A phenylalanine in a loop of the target, a lasso peptide biosynthesis B2 protein from Acidicapsa, is the landmark of this site, and all three helices of the starting minibinder meet its ring. Every structure and outcome described here is a computed prediction, and none has been measured experimentally.

Target sequence: MRDLLLFLEAYARLIGHDLFLSKNGLAALHGAIKRYPLRSRRRQSISIEHMSYLVDLACAFYPKRAMCLQRSAVLVKMLRRHGVPALLVIGAQKLPFRAHAWVEVEGKIINDRLALRETFLVMEVC

Starting binder sequence: HMTIREFLEDIRREAIEAGNPTNTKAATAGLIILAALDGDPEVTEEQTAQARNDFLQFIEETQ

Predicted structure:
Amino acid sequence: MRDLLLFLEAYARLIGHDLFLSKNGLAALHGAIKRYPLRSRRRQSISIEHMSYLVDLACAFYPKRAMCLQRSAVLVKMLRRHGVPALLVIGAQKLPFRAHAWVEVEGKIINDRLALRETFLVMEVC
Amino acid sequence: HMTIREFLEDIRREAIEAGNPTNTKAATAGLIILAALDGDPEVTEEQTAQARNDFLQFIEETQ
Repeated sequence: MRDLLLFLEAYARLIGHDLFLSKNGLAALHGAIKRYPLRSRRRQSISIEHMSYLVDLACAFYPKRAMCLQRSAVLVKMLRRHGVPALLVIGAQKLPFRAHAWVEVEGKIINDRLALRETFLVMEVC
Repeated sequence: HMTIREFLEDIRREAIEAGNPTNTKAATAGLIILAALDGDPEVTEEQTAQARNDFLQFIEETQ
């Protein structure tokens, strides 16, 4: 039951992200994430890694390809709603030039490979 | 150690030299965002918003 509810929340937030962008554009996303509140921790908690897995599962069922920015924004909001102080991190890599978005909690990468910090320099955190 | 600003400056220079408009636009947007974060009075809110749109679009398009 808990996993189904969290999956449905993740799926709804994927839809909400796309609706937010259609109405407000990408420029508003940074402020929206920065202002999204950290809530008090719930009595019953789920591991950070398991929540990241459920977001990935929701993305697998989503009818549109959910890119790193969307996946990460959804995960940050879910973690904060469940009392976890998650950050959206945006960085860039030189060779080849790429930009990427991921989630960190207490300095640890949650939803991507640990080696990211070896090639990406952090540009912004929100 | 190279700062993220120096890094983006290098990328922009190389992209212009190579005739790569996509990388030029993204690196330029990144530099505008960094200037705004540093409180540069010459960067307007409109420029910052456009730069964020351009940079986040680059993330989406280059995955």

That phenylalanine is the target's Phe97. The site also takes in a nearby loop lysine, Lys94, strand residues such as Ala99, Leu121, Met123 and Glu124, and helical ones such as Leu26, His30 and Leu69. Each mutant is compared with the parent sequence, meaning the best design so far. Substitutions are always in the binder.

The first mutant changes phenylalanine 7 to proline in helix 1, where the ring lies against the target's Ala92, Gln93, Lys94 and Leu121. The substitution is predicted to boost binding, and this becomes the parent sequence. Pro7 touches only Lys94, while the binder's Asp10 adds packing to its salt bridge with that lysine. Proline is often tolerated early in a helix, and removing the ring may let the helix settle, though the contacts alone do not explain the gain.

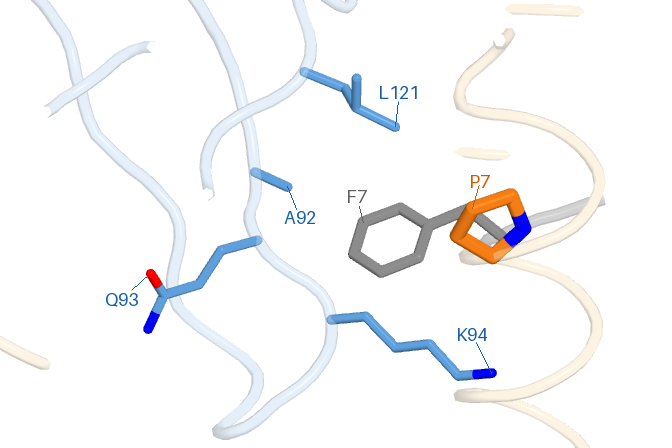
Phenylalanine 7 to proline beside target Ala92, Gln93, Lys94 and Leu121, with the old side chain gray, the new one orange and target residues blue. Each close-up shows one of several predicted models, with close polar atoms joined by dashes; the discussion ignores those that don't recur across predictions.

The next mutant combines leucine 37 to tryptophan in helix 2 with alanine 49 to glycine in helix 3. The leucine grazes the target's Met123 and Glu124, and the alanine grazes its Ala27. The pair is expected to reduce affinity. Trp37 finds no lasting contact, Gly49 remains marginal, and the binder's Arg52 loses its hydrogen bond to target His30. Glycine's flexibility may also weaken the helix.

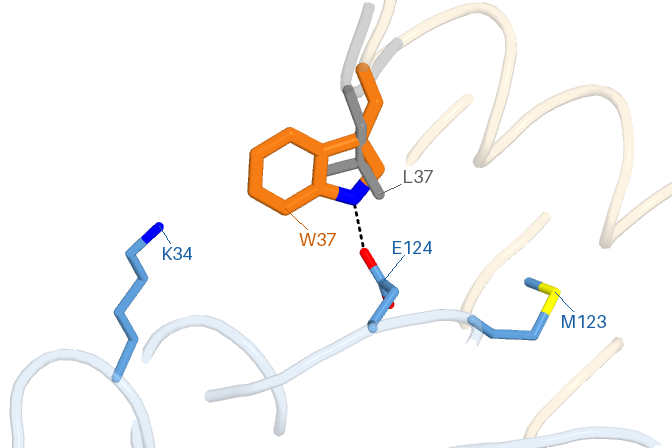
Leucine 37 to tryptophan, with target Lys34, Met123 and Glu124.

Aspartate 10 to serine is paired with arginine 52 to glutamine. The aspartate forms a salt bridge with target Lys94; the arginine, in helix 3, forms one with target Glu124 and hydrogen bonds to His30. Predicted binding diminishes sharply. Ser10 hydrogen bonds to the lysine and Gln52 rests on the histidine, but neither carries a charge. The lost salt bridges are a plausible cause, although their shares cannot be separated.

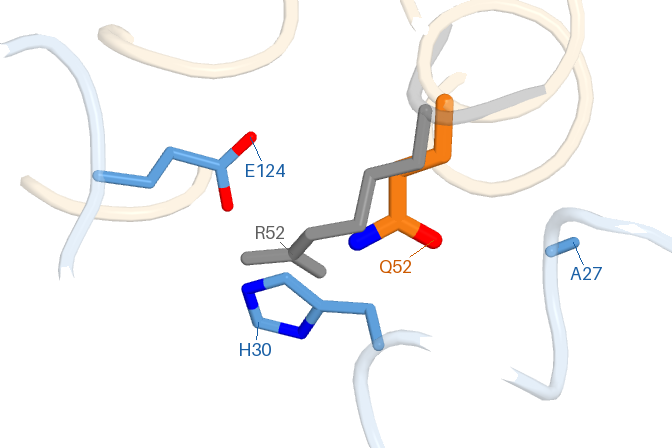
Arginine 52 to glutamine, with target Ala27, His30 and Glu124.

Leucine 8 in helix 1 and alanine 27 in helix 2 both lie against the target's Phe97. Changing leucine 8 to asparagine and alanine 27 to valine is predicted to be very harmful. The binder can no longer be placed with confidence, so any explanation rests on chemistry: asparagine brings a polar amide to a nonpolar ring, and branched valine may crowd it.

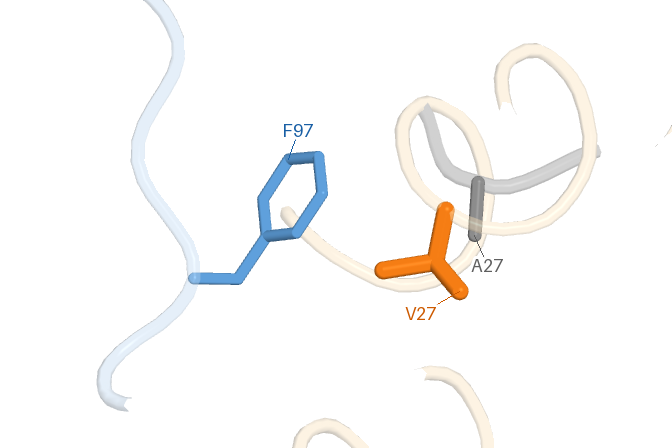
Binder alanine 27 to valine, with target Phe97.

Arginine 52 to asparagine comes with glutamine 63 to aspartate. The arginine links the target's His30 and Glu124, while the terminal glutamine touches its Met67 and Cys68 and hydrogen bonds to the Cys68 backbone. Affinity is expected to fall. The binder shifts, with Asn52 meeting target Gly25 and hydrogen bonding to the Leu26 backbone, and Asp63 holding nothing steadily. New backbone hydrogen bonds to target Met123 and Val125 apparently fail to offset the losses, which include helix 1 packing on Lys94 and Leu121.

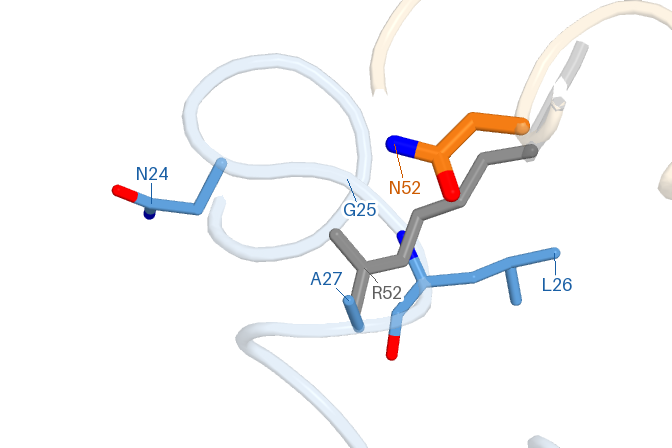
Arginine 52 to asparagine near target Gly25, Leu26 and Ala27, with the old binder overlaid on the new pose.

Isoleucine 11, in helix 1, touches the target's Lys94 and Phe97, and leucine 56, in helix 3, touches its Leu26 and Leu69. The mutant with isoleucine 11 to aspartate and leucine 56 to phenylalanine is expected to reduce affinity greatly. No reliable binding arrangement emerges. A charge against the aromatic ring could be responsible, as could extra bulk beside the target's leucines.

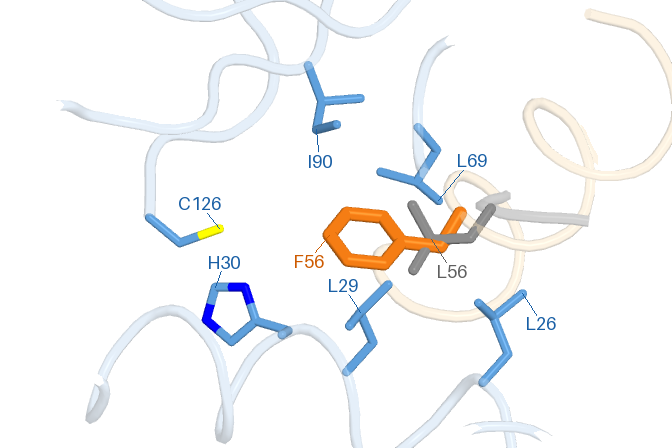
Leucine 56 to phenylalanine, with target Leu26, Leu29, His30, Leu69 and Ile90.

Next come isoleucine 33 to arginine in helix 2 and asparagine 53 to tyrosine in helix 3, at positions that touch target Met123 and Ala27, respectively. Together they are predicted to diminish binding substantially. Arg33 trades methionine packing for a salt bridge with target Glu124, and Tyr53 covers target Leu26 and Ala27. Elsewhere, contacts with the target's Lys94, His30 and His100 are lost, suggesting that the new interactions come at the expense of the overall fit.

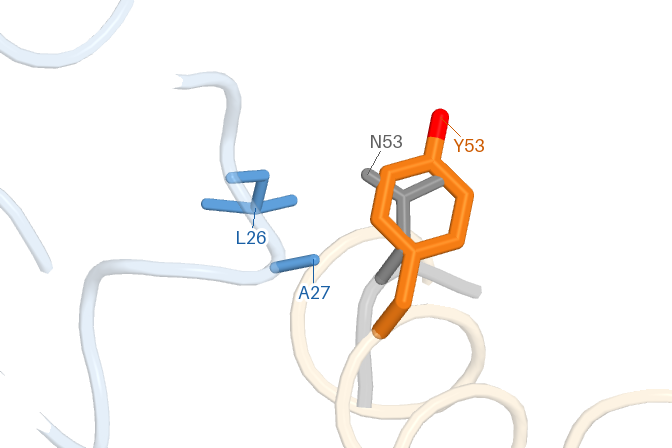
Asparagine 53 to tyrosine, with target Leu26 and Ala27.

Another mutant joins isoleucine 4 to alanine with arginine 52 to lysine. The isoleucine, in helix 1, rests on the target's Ala92, Leu121 and Met123, and the arginine engages its His30 and Glu124. A large drop in affinity is predicted. Lys52 preserves the arginine's interactions, whereas Ala4 reaches only Leu121 and the binder's Ile33 leaves Met123. Lost nonpolar bulk at position 4 is the likelier cause, though it is not tested alone.

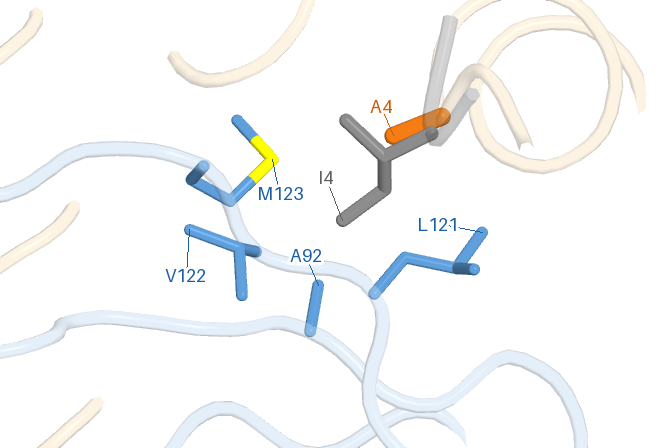
Isoleucine 4 to alanine, with target Ala92, Leu121, Val122 and Met123.

Methionine 2 to tryptophan alters a loop residue with no stable target contact, and the accompanying glutamate 60 to threonine alters a helix 3 residue lying on target Met67 and Leu69. This mutant is predicted to be harmful. Trp2 gains no partner and Thr60 only brushes the glutamate's neighbors, so the longer side chain may have supplied useful packing.

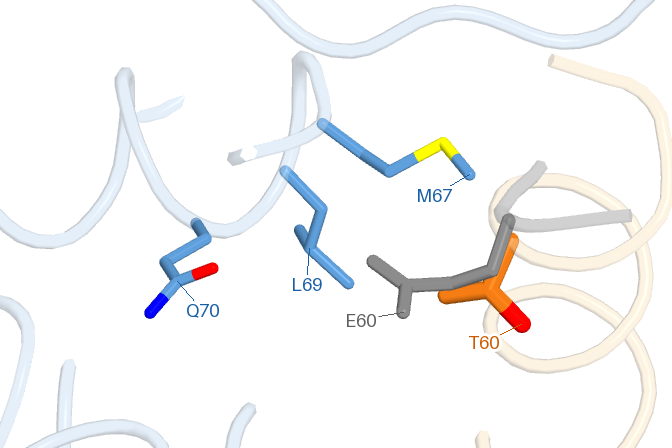
Glutamate 60 to threonine, with target Met67, Leu69 and Gln70.

Phenylalanine 58, in helix 3, spans the target's Phe97, Arg98 and Ala99, and glutamine 63 holds the target's Cys68 backbone. With phenylalanine 58 to leucine and glutamine 63 to phenylalanine, expected affinity falls steeply. Leu58 misses Arg98, Phe63 touches only Met67, and the binder's Leu56 leaves target Leu69. Reduced packing and the missing hydrogen bond probably loosen this end of the binder.

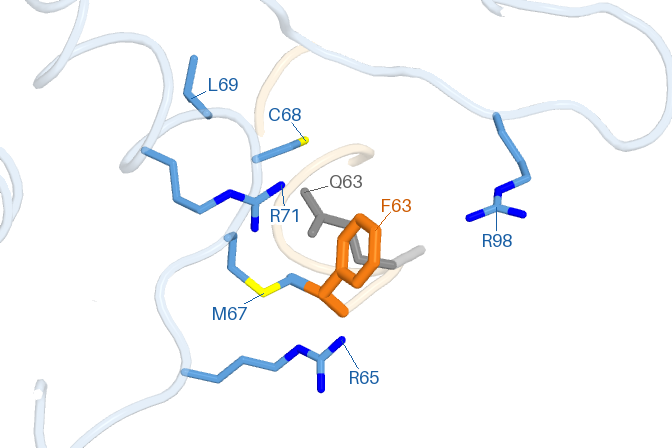
Glutamine 63 to phenylalanine, with target Arg65, Met67, Cys68 and Leu69.

Leucine 8 to glutamine, made alone, replaces a neighbor of the target's Phe97. It is predicted to diminish binding severely. Gln8 keeps no stable contact, and the binder's Ile4 and Pro7 also lose packing, despite some gains along helix 3. The leucine appears to help seat the whole of helix 1, a job poorly suited to a polar side chain.

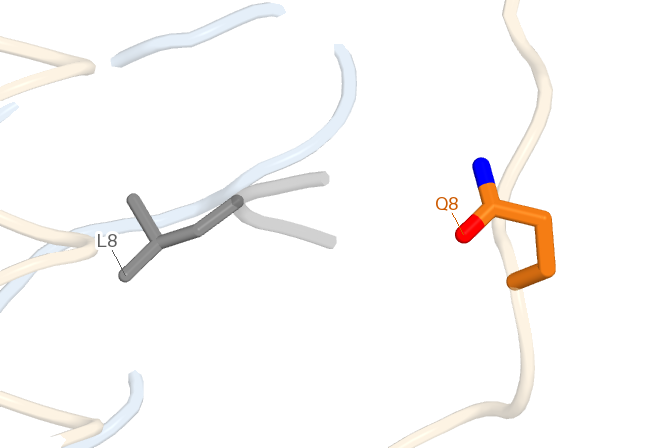
Leucine 8 to glutamine, with the old binder overlaid on the new pose and no target residue near enough to be drawn.

Isoleucine 33 to alanine shortens a side chain that rests on target Met123. The substitution is expected to reduce affinity. Ala33 merely skims target Glu124, and new packing by the binder's Leu37 on that glutamate seems not to compensate. Both alanine and arginine abandon the methionine, which argues for a sizable nonpolar residue here.

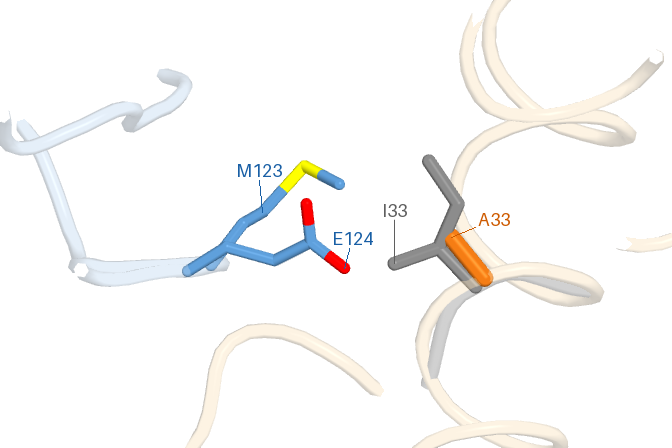
Isoleucine 33 to alanine, with target Met123 and Glu124.

Isoleucine 59, in helix 3, nestles against the target's Ile90, Ala99 and His100. Changing isoleucine 59 to arginine is predicted to be highly harmful. The modelled complex becomes too uncertain to read, probably because a long, charged side chain cannot fit this largely nonpolar recess.

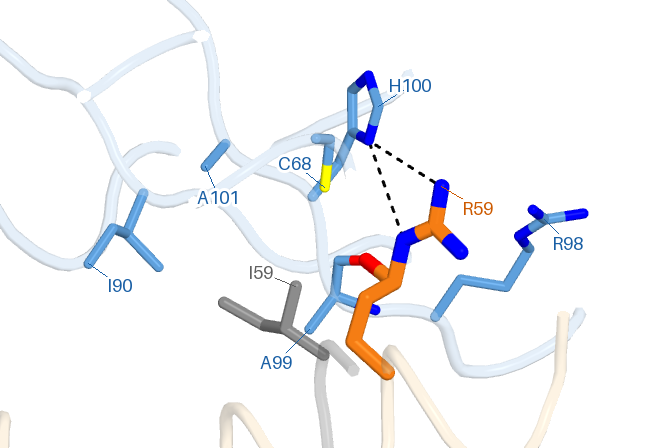
Isoleucine 59 to arginine, with target Cys68, Ile90, Arg98, Ala99 and His100.

Phenylalanine 58 to valine revisits the ring that covers target Phe97, Arg98 and Ala99. Predicted binding is much weaker. Val58 hardly reaches Phe97 or Ala99, and the binder's Leu8 and Ala27 lose Phe97 as well. Consistent with the leucine mutant, a large ring seems necessary to hold this cluster together.

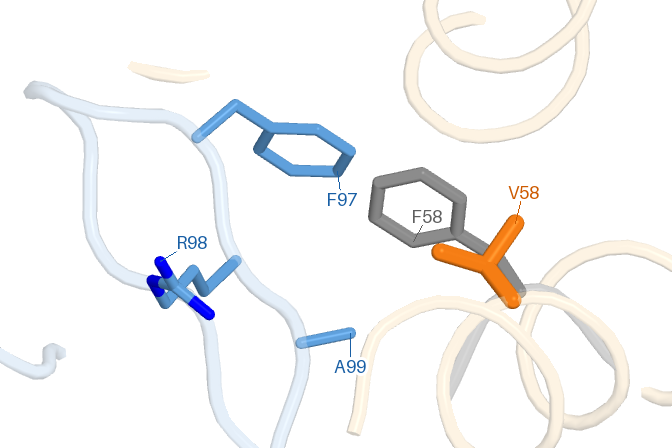
Phenylalanine 58 to valine, with target Phe97, Arg98 and Ala99.

Leucine 8 to phenylalanine is combined with asparagine 53 to valine, replacing contacts with target Phe97 and Ala27, respectively. The combination is expected to reduce affinity markedly. Phe8 reaches the target's Ala92, Phe97 and Met123, and Val53 its Leu26 and Ala27, but the binder's Ile4 loses Met123 and Asp10 loses its salt bridge. The larger ring may displace helix 1, so that touching more residues need not mean fitting better.

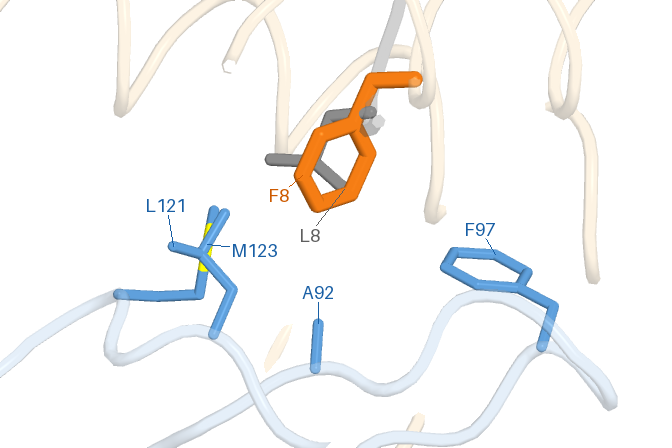
Leucine 8 to phenylalanine, with target Ala92, Phe97, Leu121 and Met123.

Asparagine 23 to tyrosine, in helix 2, is paired with arginine 52 to tyrosine. The asparagine touches target Phe97, and the arginine bridges target His30 and Glu124. This mutant is expected to enhance affinity and becomes the parent sequence. Tyr23 stays against Phe97, while Tyr52 lies on the target's Ala27, His30 and Glu124 and hydrogen bonds to the glutamate. The binder's Asn53 gains a hydrogen bond to the target's Leu26 backbone. The salt bridge at position 52 thus appears replaceable, perhaps by broader packing, though neither tyrosine can be credited alone.

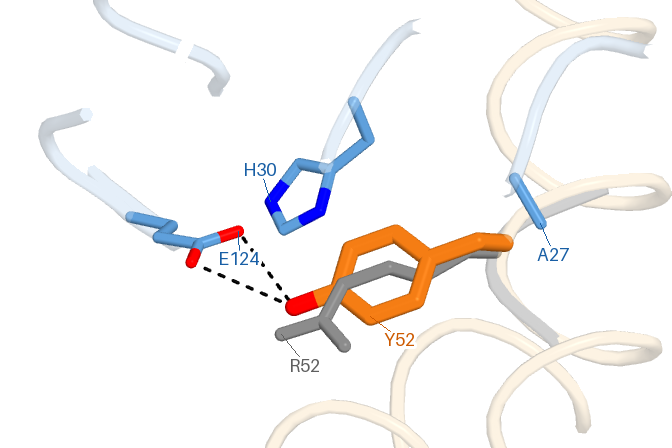
Arginine 52 to tyrosine, with target Ala27, His30 and Glu124.

Proline 7 to leucine comes with threonine 62 to glutamine. The proline touches target Lys94, and the threonine, in helix 3, just brushes target Arg98 and Ala99. The pair is predicted to be helpful and is carried forward. Leu7 packs against the target's Gln93, Lys94 and Leu121, and the binder's Glu14 gains a salt bridge with Lys94. Gln62 lies along Arg98 and hydrogen bonds to the backbone of Phe97 and Ala99. Leucine may restore packing without phenylalanine's bulk, and glutamine has more reach than threonine; either or both could account for the gain.

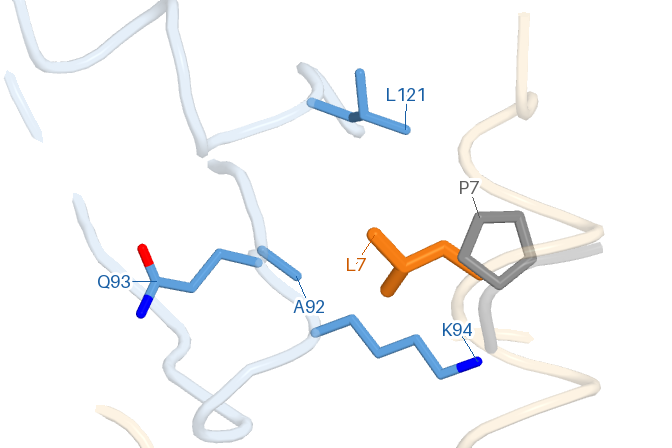
Proline 7 to leucine, with target Ala92, Gln93, Lys94 and Leu121.

This mutant is the best design overall, with a confidently modelled interface and a predicted affinity far above that of the start. It differs from the starting binder by Leu7, Tyr23, Tyr52 and Gln62.

Final binder sequence: HMTIRELLEDIRREAIEAGNPTYTKAATAGLIILAALDGDPEVTEEQTAQAYNDFLQFIEEQQ

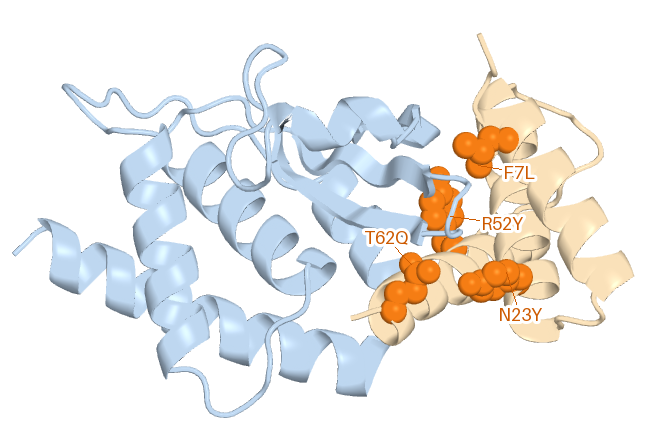
The final complex, with the target pale blue, the binder pale orange and side chains that differ from the start shown as orange spheres.

For this target, the predictions favor a closely fitted nonpolar core. Around the target's Phe97, that means leucine at binder position 8, a large aromatic ring at 58 and, on less direct evidence, isoleucine at 11 and alanine at 27. Binder Ile4 and Ile33 cover target Met123, while Phe55, Leu56 and Ile59 line the surface running from target Ala99 to Leu69. Position 7 appears to prefer something smaller than phenylalanine.

At the rim, the predictions favor acidic binder residues at 10 and 14 facing target Lys94, and glutamines at 62 and 63 that reach the target's backbone. Tyrosines at 23 and 52, tested only together, suit the target's Phe97 and its His30 and Glu124, respectively. The changes to avoid are polar or charged groups in the core, smaller side chains at 33 and 58, and added bulk that gains local contacts while unseating its neighbors.